Interviewer: The target is the Clostridia protein GrpE: MKEYKERGDKMAENEKNENVEETKEVKEKNELQQKQQELDDLTDRYKRILAEFENHKKRSQKEREGLYNSILGDVVEVMLPILDNLENAAKVQTEDENYKKGIELVLKQFQDVLKSKGVEEIKTVGETFDPELHEAVSSVQDDTKGEKEIVQEYRKGYKLGHKVIRHSMVVVAN

The starting design is a 78-residue minibinder: MSRELRFLERIARELERVLEPIERALERFVREVRGAEDREEYREILRRAKDEFEELLRELRRILKIVRRIVRRMRRRR

Predicted complex (target, then binder):
Amino acid sequence: MKEYKERGDKMAENEKNENVEETKEVKEKNELQQKQQELDDLTDRYKRILAEFENHKKRSQKEREGLYNSILGDVVEVMLPILDNLENAAKVQTEDENYKKGIELVLKQFQDVLKSKGVEEIKTVGETFDPELHEAVSSVQDDTKGEKEIVQEYRKGYKLGHKVIRHSMVVVAN
Amino acid sequence: MSRELRFLERIARELERVLEPIERALERFVREVRGAEDREEYREILRRAKDEFEELLRELRRILKIVRRIVRRMRRRR
């Protein structure tokens, strides 16, 4: 009678232990799945934050470069009348060799300064008129030229990258 | 005064006249950029802009010195 009760108690205890282990195992699996979902959610949020940060950096850098180029363009614009006067001075016919050599040196150094900042002369004679680059101050009839072909340059224009600092003044064929 | 000397003296005045506007343009850029929240990111850009504008001013001052030297040389000969 005592051995049967002990045996019965042993079986019941084993079933209890099996149920506790199954419940613990299911509980642990559910907790692991929840942690995995939280990790996936955090990973997705982190990736989104990184993408937004990189986009902000790119936009911020572009804005600063644009602002710098705008201000540089304003500076170059106030320098261009000096270049025009240097070019006119270089056209003076004279026997004074100090003047000739001096103005040539000054003109070249001034041009080199502008070139070093990325300033480029706008092409004119032989090109097709483009209102984004050129200002037409007059036209001539010339059947030997293409329609709206630039035939003469009255004033040099300049650009800095895609920004036109000053339009060229030109004569076009019509 | 000769025509050549008048041209060179006008060019010297024009070079001298544009130095202050260029300095003010740099100050404007610095002011506009300093309004941003991320001061460390803008510090390198400000330093680079300062170096570039200071180089431009040095080059223009050097050209001005050359013009003035030519003017003095031409005056001594006359």

How does it sit?

Designer: Two binder helices lie along a largely hydrophobic stretch of the target, including Tyr68, Ile71, Met79, Ile82 and Phe110, with salt bridges around the edges. All structures and binding outcomes here are computed predictions, not measurements.

Interviewer: The first candidate changes the binder's glutamate 4 to lysine, glutamate 41 to aspartate and arginine 77 to tyrosine. On the target, Glu4 hydrogen-bonds to Thr94 and touches Tyr99, Glu41 pairs with Arg64, and Arg77 grazes Asn98. Would you expect a looser hold?

Designer: Yes, the predicted hold loosens greatly. Lys4 keeps the hydrogen bond, but Tyr77 has no steady partner and Asp41 loses the salt bridge, perhaps because it is too short.

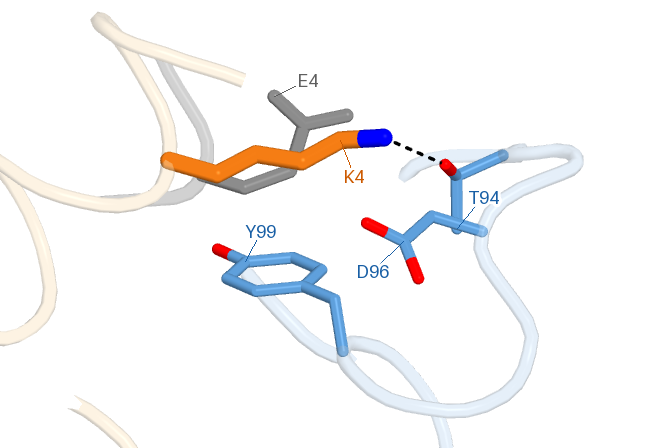
Glutamate 4 to lysine near the target's Thr94, Asp96 and Tyr99, with the old side chain gray, the new orange and target residues blue. Throughout, dashed lines are the polar contacts of just the one model drawn; the text counts only contacts that most of the models share.

Interviewer: Assume phenylalanine 7 to tyrosine, alanine 25 to lysine and glutamate 55 to aspartate. The originals respectively touch the target's Ala89 and Val92, brush Ile71 and Val75, and pair with Lys117. Is binding predicted to drop?

Designer: No, it's predicted to rise sharply, making this the best design so far. Tyr7 adds the target's Asn88, Lys25 lies against Ile71, Asp74 and Val75, and Asp55 keeps the bridge. Broader coverage may help, though no edit can be credited alone.

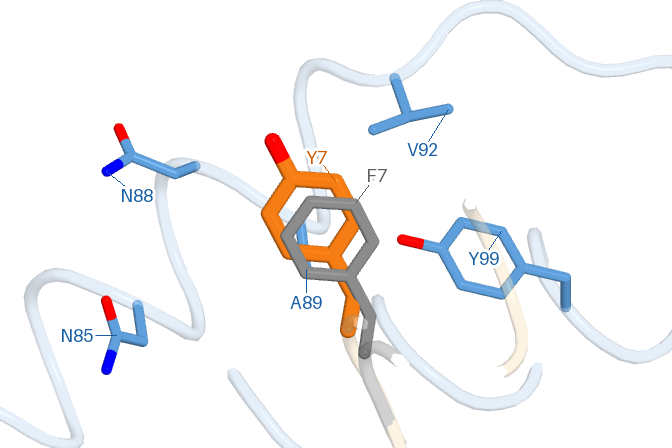
Phenylalanine 7 to tyrosine beside the target's Asn88, Ala89 and Val92.

Interviewer: Building on that, is arginine 3 to glutamate a weaker or stronger partner? Arg3 only skims the target's Val92 and Gln93.

Designer: Much weaker, the prediction suggests. Glu3 rests against Val92, and the contacts don't explain the loss. The charge reversal may matter.

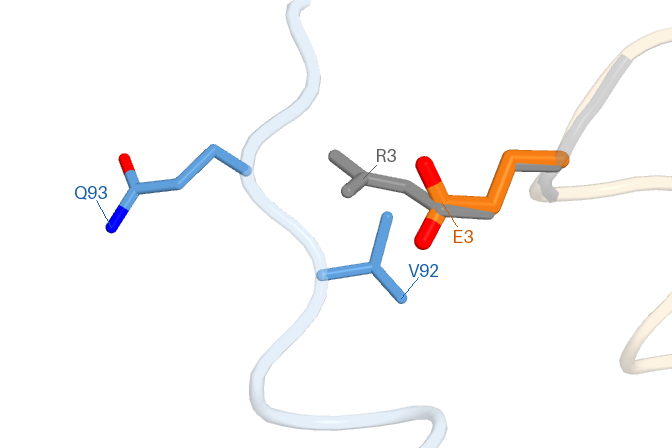
Arginine 3 to glutamate near the target's Val92 and Gln93.

Interviewer: How's binding affected by glutamate 41 to asparagine, aspartate 55 to asparagine and isoleucine 70 to valine? The acids pair with the target's Arg64 and Lys117, and Ile70 covers Gly102.

Designer: Very negatively, as modelled. Asn41 shifts to the target's Lys57, Asn55 only hydrogen-bonds to Lys117, and Val70 hardly reaches Gly102. Losing charge pairing and bulk probably costs.

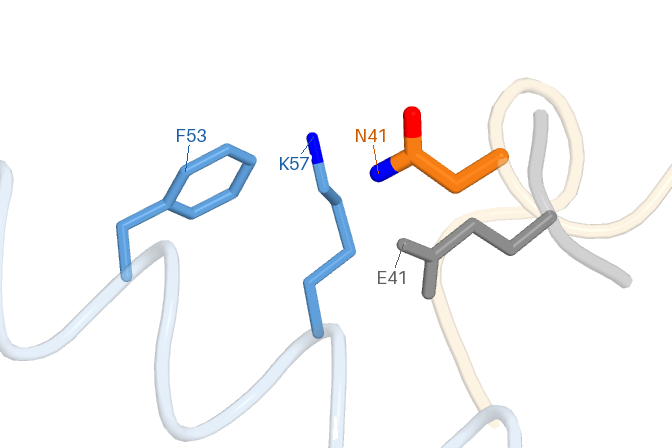
Glutamate 41 to asparagine near the target's Phe53 and Lys57, with the old binder laid onto the new pose.

Interviewer: Would you expect aspartate 38 to asparagine, glutamate 52 to threonine and isoleucine 70 to lysine to loosen the hold? Asp38 has no steady partner, Glu52 bridges to the target's Lys117, and Ile70 covers Gly102.

Designer: Yes, considerably, in the prediction. Asn38 stays free and Lys70 still meets Gly102. Thr52 hydrogen-bonds to the target's Tyr68 but cannot form the salt bridge, one possible cause.

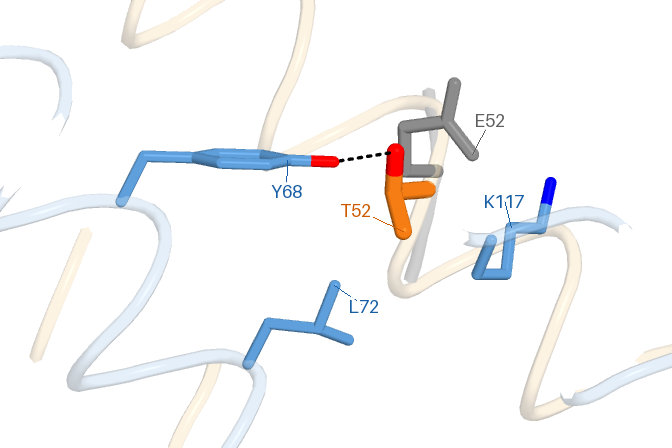
Glutamate 52 to threonine among the target's Tyr68, Leu72 and Lys117.

Interviewer: Assume glutamate 14 to glutamine, phenylalanine 53 to tyrosine and leucine 56 to arginine. On the target, Glu14 meets Ile82 and Asn85, Phe53 meets Ile71, Leu72 and Val75, and Leu56 meets Met79. Does predicted binding drop?

Designer: Yes, steeply, and no reliable arrangement emerges. Putting a hydroxyl and a charge against hydrophobic surface is a plausible reason.

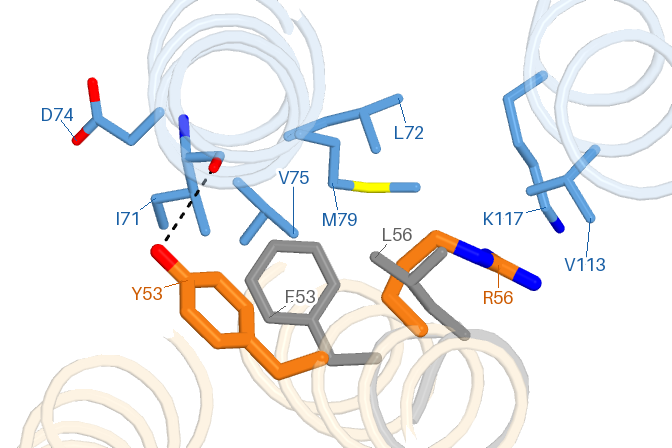
Leucine 56 to arginine and phenylalanine 53 to tyrosine near the target's Ile71, Val75 and Met79.

Interviewer: Weaker or stronger with isoleucine 45 to leucine, leucine 56 to phenylalanine and isoleucine 66 to threonine? They currently touch the target's Arg64 and Tyr68, Met79, and Val106, respectively.

Designer: Far weaker, by prediction. Phe56 and Thr66 gain neighbors, but Leu45 leaves Tyr68, and the binder's Glu41 and Arg48 lose their salt bridges. The larger ring may disturb the fit.

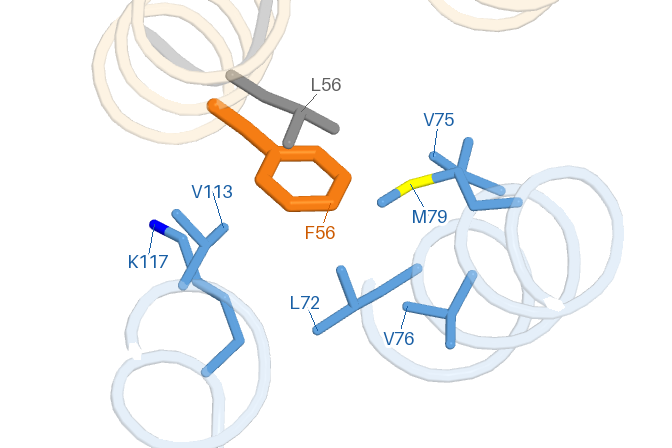
Leucine 56 to phenylalanine among the target's Val75, Met79, Val113 and Lys117.

Interviewer: How's binding affected by glutamate 4 to arginine alone? Glu4 sits against the target's Thr94 and Tyr99.

Designer: The predicted effect is strongly negative, with the binder's placement uncertain. This site seems to prefer the acid to a long, positive side chain.

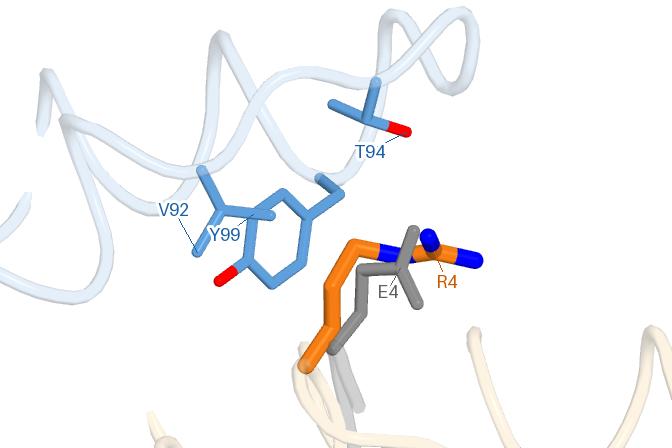
Glutamate 4 to arginine near the target's Val92, Thr94 and Tyr99.

Interviewer: Would you expect arginine 73 to glutamate to loosen the hold? Arg73 just brushes the target's Asn98.

Designer: No, the predicted hold tightens, and this becomes the best design so far. Glu73 has no steady target contact, while the binder's Arg3 gains a hydrogen bond to the target's Gln93 backbone. Easing the positive charge on this arginine-rich helix might help indirectly.

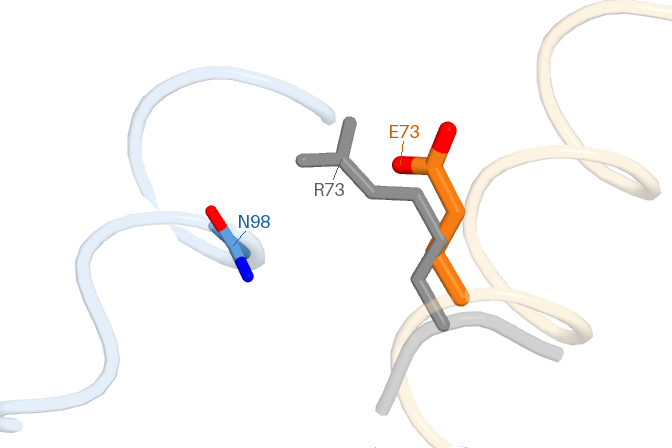
Arginine 73 to glutamate near the target's Asn98.

Interviewer: Assume we add glutamate 4 to phenylalanine, arginine 48 to leucine and leucine 60 to methionine. On the target, Glu4 bonds to Thr94, Arg48 meets Glu65 and Tyr68, and Leu60 meets Met79 and Phe110. Is binding predicted to drop?

Designer: Yes, heavily, with no trustworthy placement. Phe4 and Leu48 cannot make the original polar links, which may contribute.

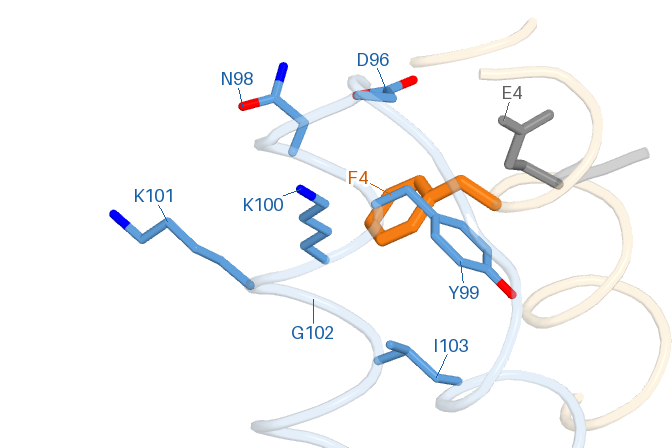
Glutamate 4 to phenylalanine near the target's Asp96, Tyr99 and Ile103, with the variant laid onto the earlier design's pose.

Interviewer: Is leucine 15 to methionine weaker or stronger? Leu15 nestles against the target's Ile82 and Phe110.

Designer: Much weaker, it appears from the model. Met15 keeps only Ile82, and several distant contacts disappear. Branched leucine probably seats the helix better than flexible methionine.

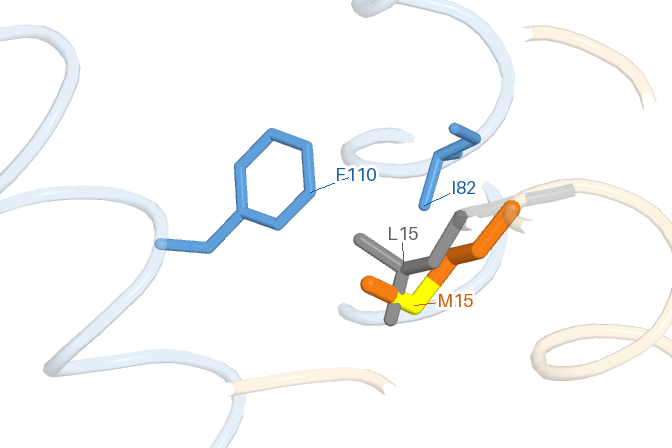
Leucine 15 to methionine beside the target's Ile82 and Phe110.

Interviewer: How's binding affected by arginine 10 to isoleucine? Arg10 scarcely reaches the target's Asn85.

Designer: It isn't, really, in the prediction, so Arg10 stays. Ile10 is equally peripheral. The binder's Arg3 loses its hydrogen bond, suggesting that bond matters little.

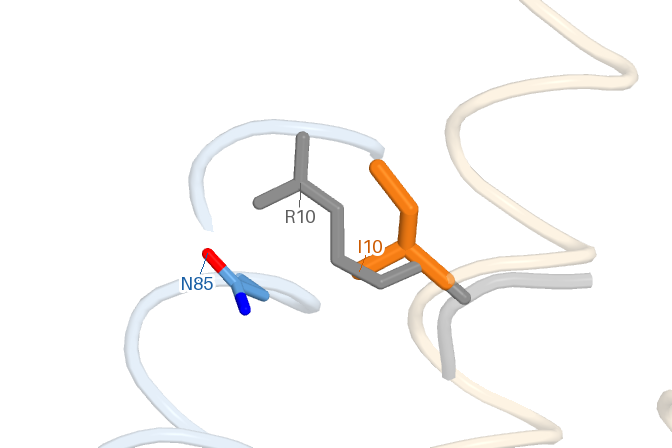
Arginine 10 to isoleucine near the target's Asn85.

Interviewer: Would you expect tyrosine 7 to lysine, aspartate 55 to glutamate and methionine 74 to isoleucine to loosen the hold? They touch the target's Ala89 and Val92, Lys117, and Tyr99, respectively.

Designer: Yes, the modelled hold loosens a lot. Lys7 and Ile74 keep those neighbors, but Glu55 drifts from Lys117. Glutamate made that bridge in the starting design, so losing the aromatic ring may share the blame.

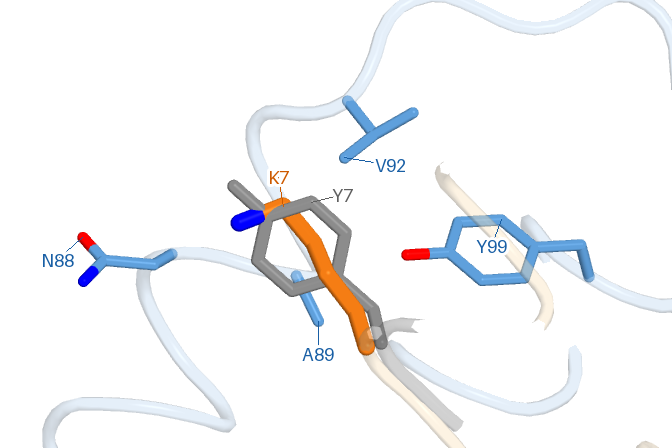
Tyrosine 7 to lysine beside the target's Ala89 and Val92.

Interviewer: Assume phenylalanine 53 to tryptophan, leucine 56 to glutamine and arginine 69 to glutamine. Phe53 touches the target's Ile71 and Val75, Leu56 touches Met79, and Arg69 has no steady partner. Does predicted binding drop?

Designer: Yes, drastically, leaving no dependable pose. Tryptophan may crowd this hydrophobic patch, and glutamine may be too polar for it.

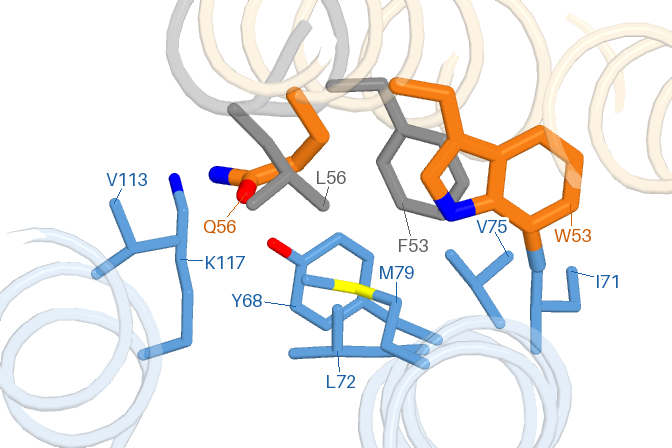
Phenylalanine 53 to tryptophan and leucine 56 to glutamine near the target's Ile71, Val75 and Met79.

Interviewer: Weaker or stronger with phenylalanine 53 to methionine, at that same Ile71 and Val75 patch?

Designer: Apparently neither, as computed, so Phe53 stays. Met53 keeps only Val75, but a flexible hydrophobic chain seems sufficient here.

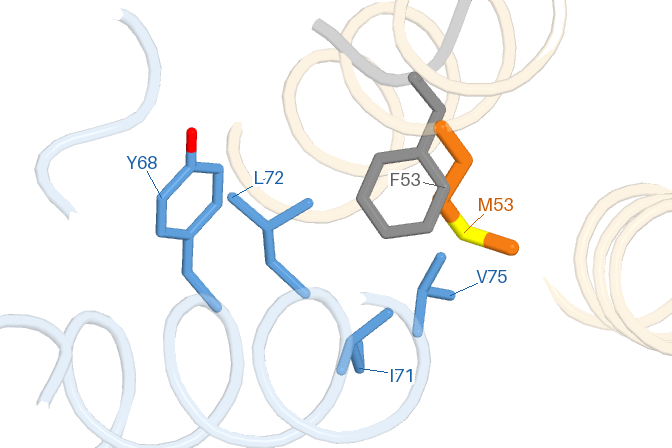
Phenylalanine 53 to methionine near the target's Ile71 and Val75.

Interviewer: How's binding affected by arginine 39 to glutamine, glutamate 41 to lysine and isoleucine 45 to threonine? Arg39 has no steady partner, Glu41 pairs with the target's Arg64, and Ile45 touches Tyr68.

Designer: Very negatively, the model predicts. None of the replacements holds a steady target contact. Lys41 probably repels Arg64, and Thr45 offers less hydrophobic surface.

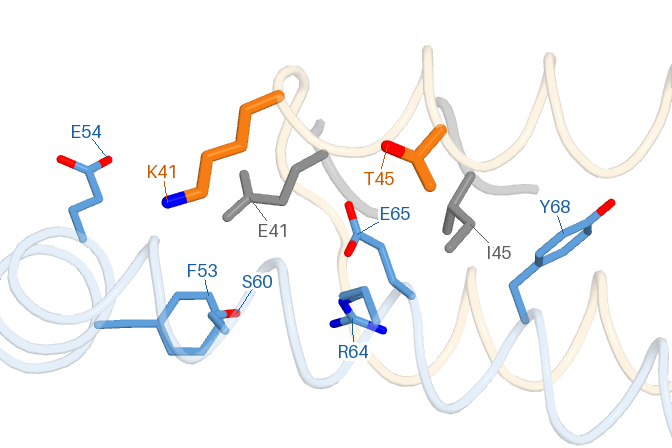
Glutamate 41 to lysine and isoleucine 45 to threonine near the target's Arg64, Glu65 and Tyr68.

Interviewer: Which design comes out best overall?

Designer: The one carrying Tyr7, Lys25, Asp55 and Glu73, with a confidently modelled interface and far better predicted binding than the start: MSRELRYLERIARELERVLEPIERKLERFVREVRGAEDREEYREILRRAKDEFEDLLRELRRILKIVRRIVREMRRRR

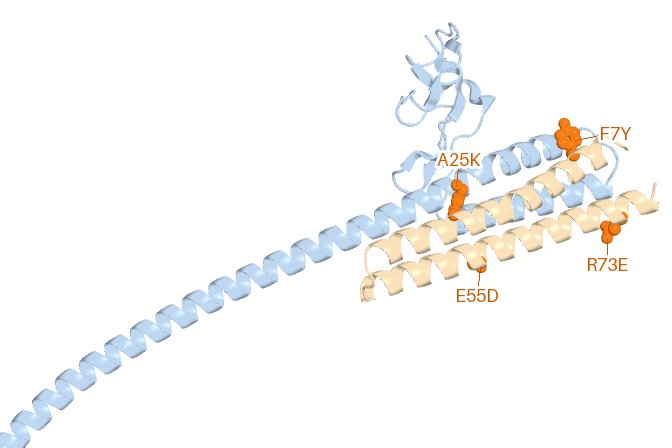
The final complex, target pale blue and binder pale orange, with side chains that differ from the start as orange spheres.

Interviewer: What does this target want from a binder?

Designer: The predictions favor a fitted hydrophobic center: binder Leu15 against the target's Ile82 and Phe110, Leu56 and Leu60 against Met79, and phenylalanine or methionine at 53 against Val75. Around it, they favor an aromatic at 7, Lys25 along Ile71 and Val75, Glu4 at Thr94, and complementary charges, with Glu41 facing Arg64, Arg48 facing Glu65, and acids at 52 and 55 facing Lys117. Away from direct contact, glutamate beats arginine at 73.

They argue against arginine at 4, glutamate at 3 and methionine at 15. Less certainly, since those edits come in groups, they discourage breaking the salt bridges or putting polar or oversized side chains in the center.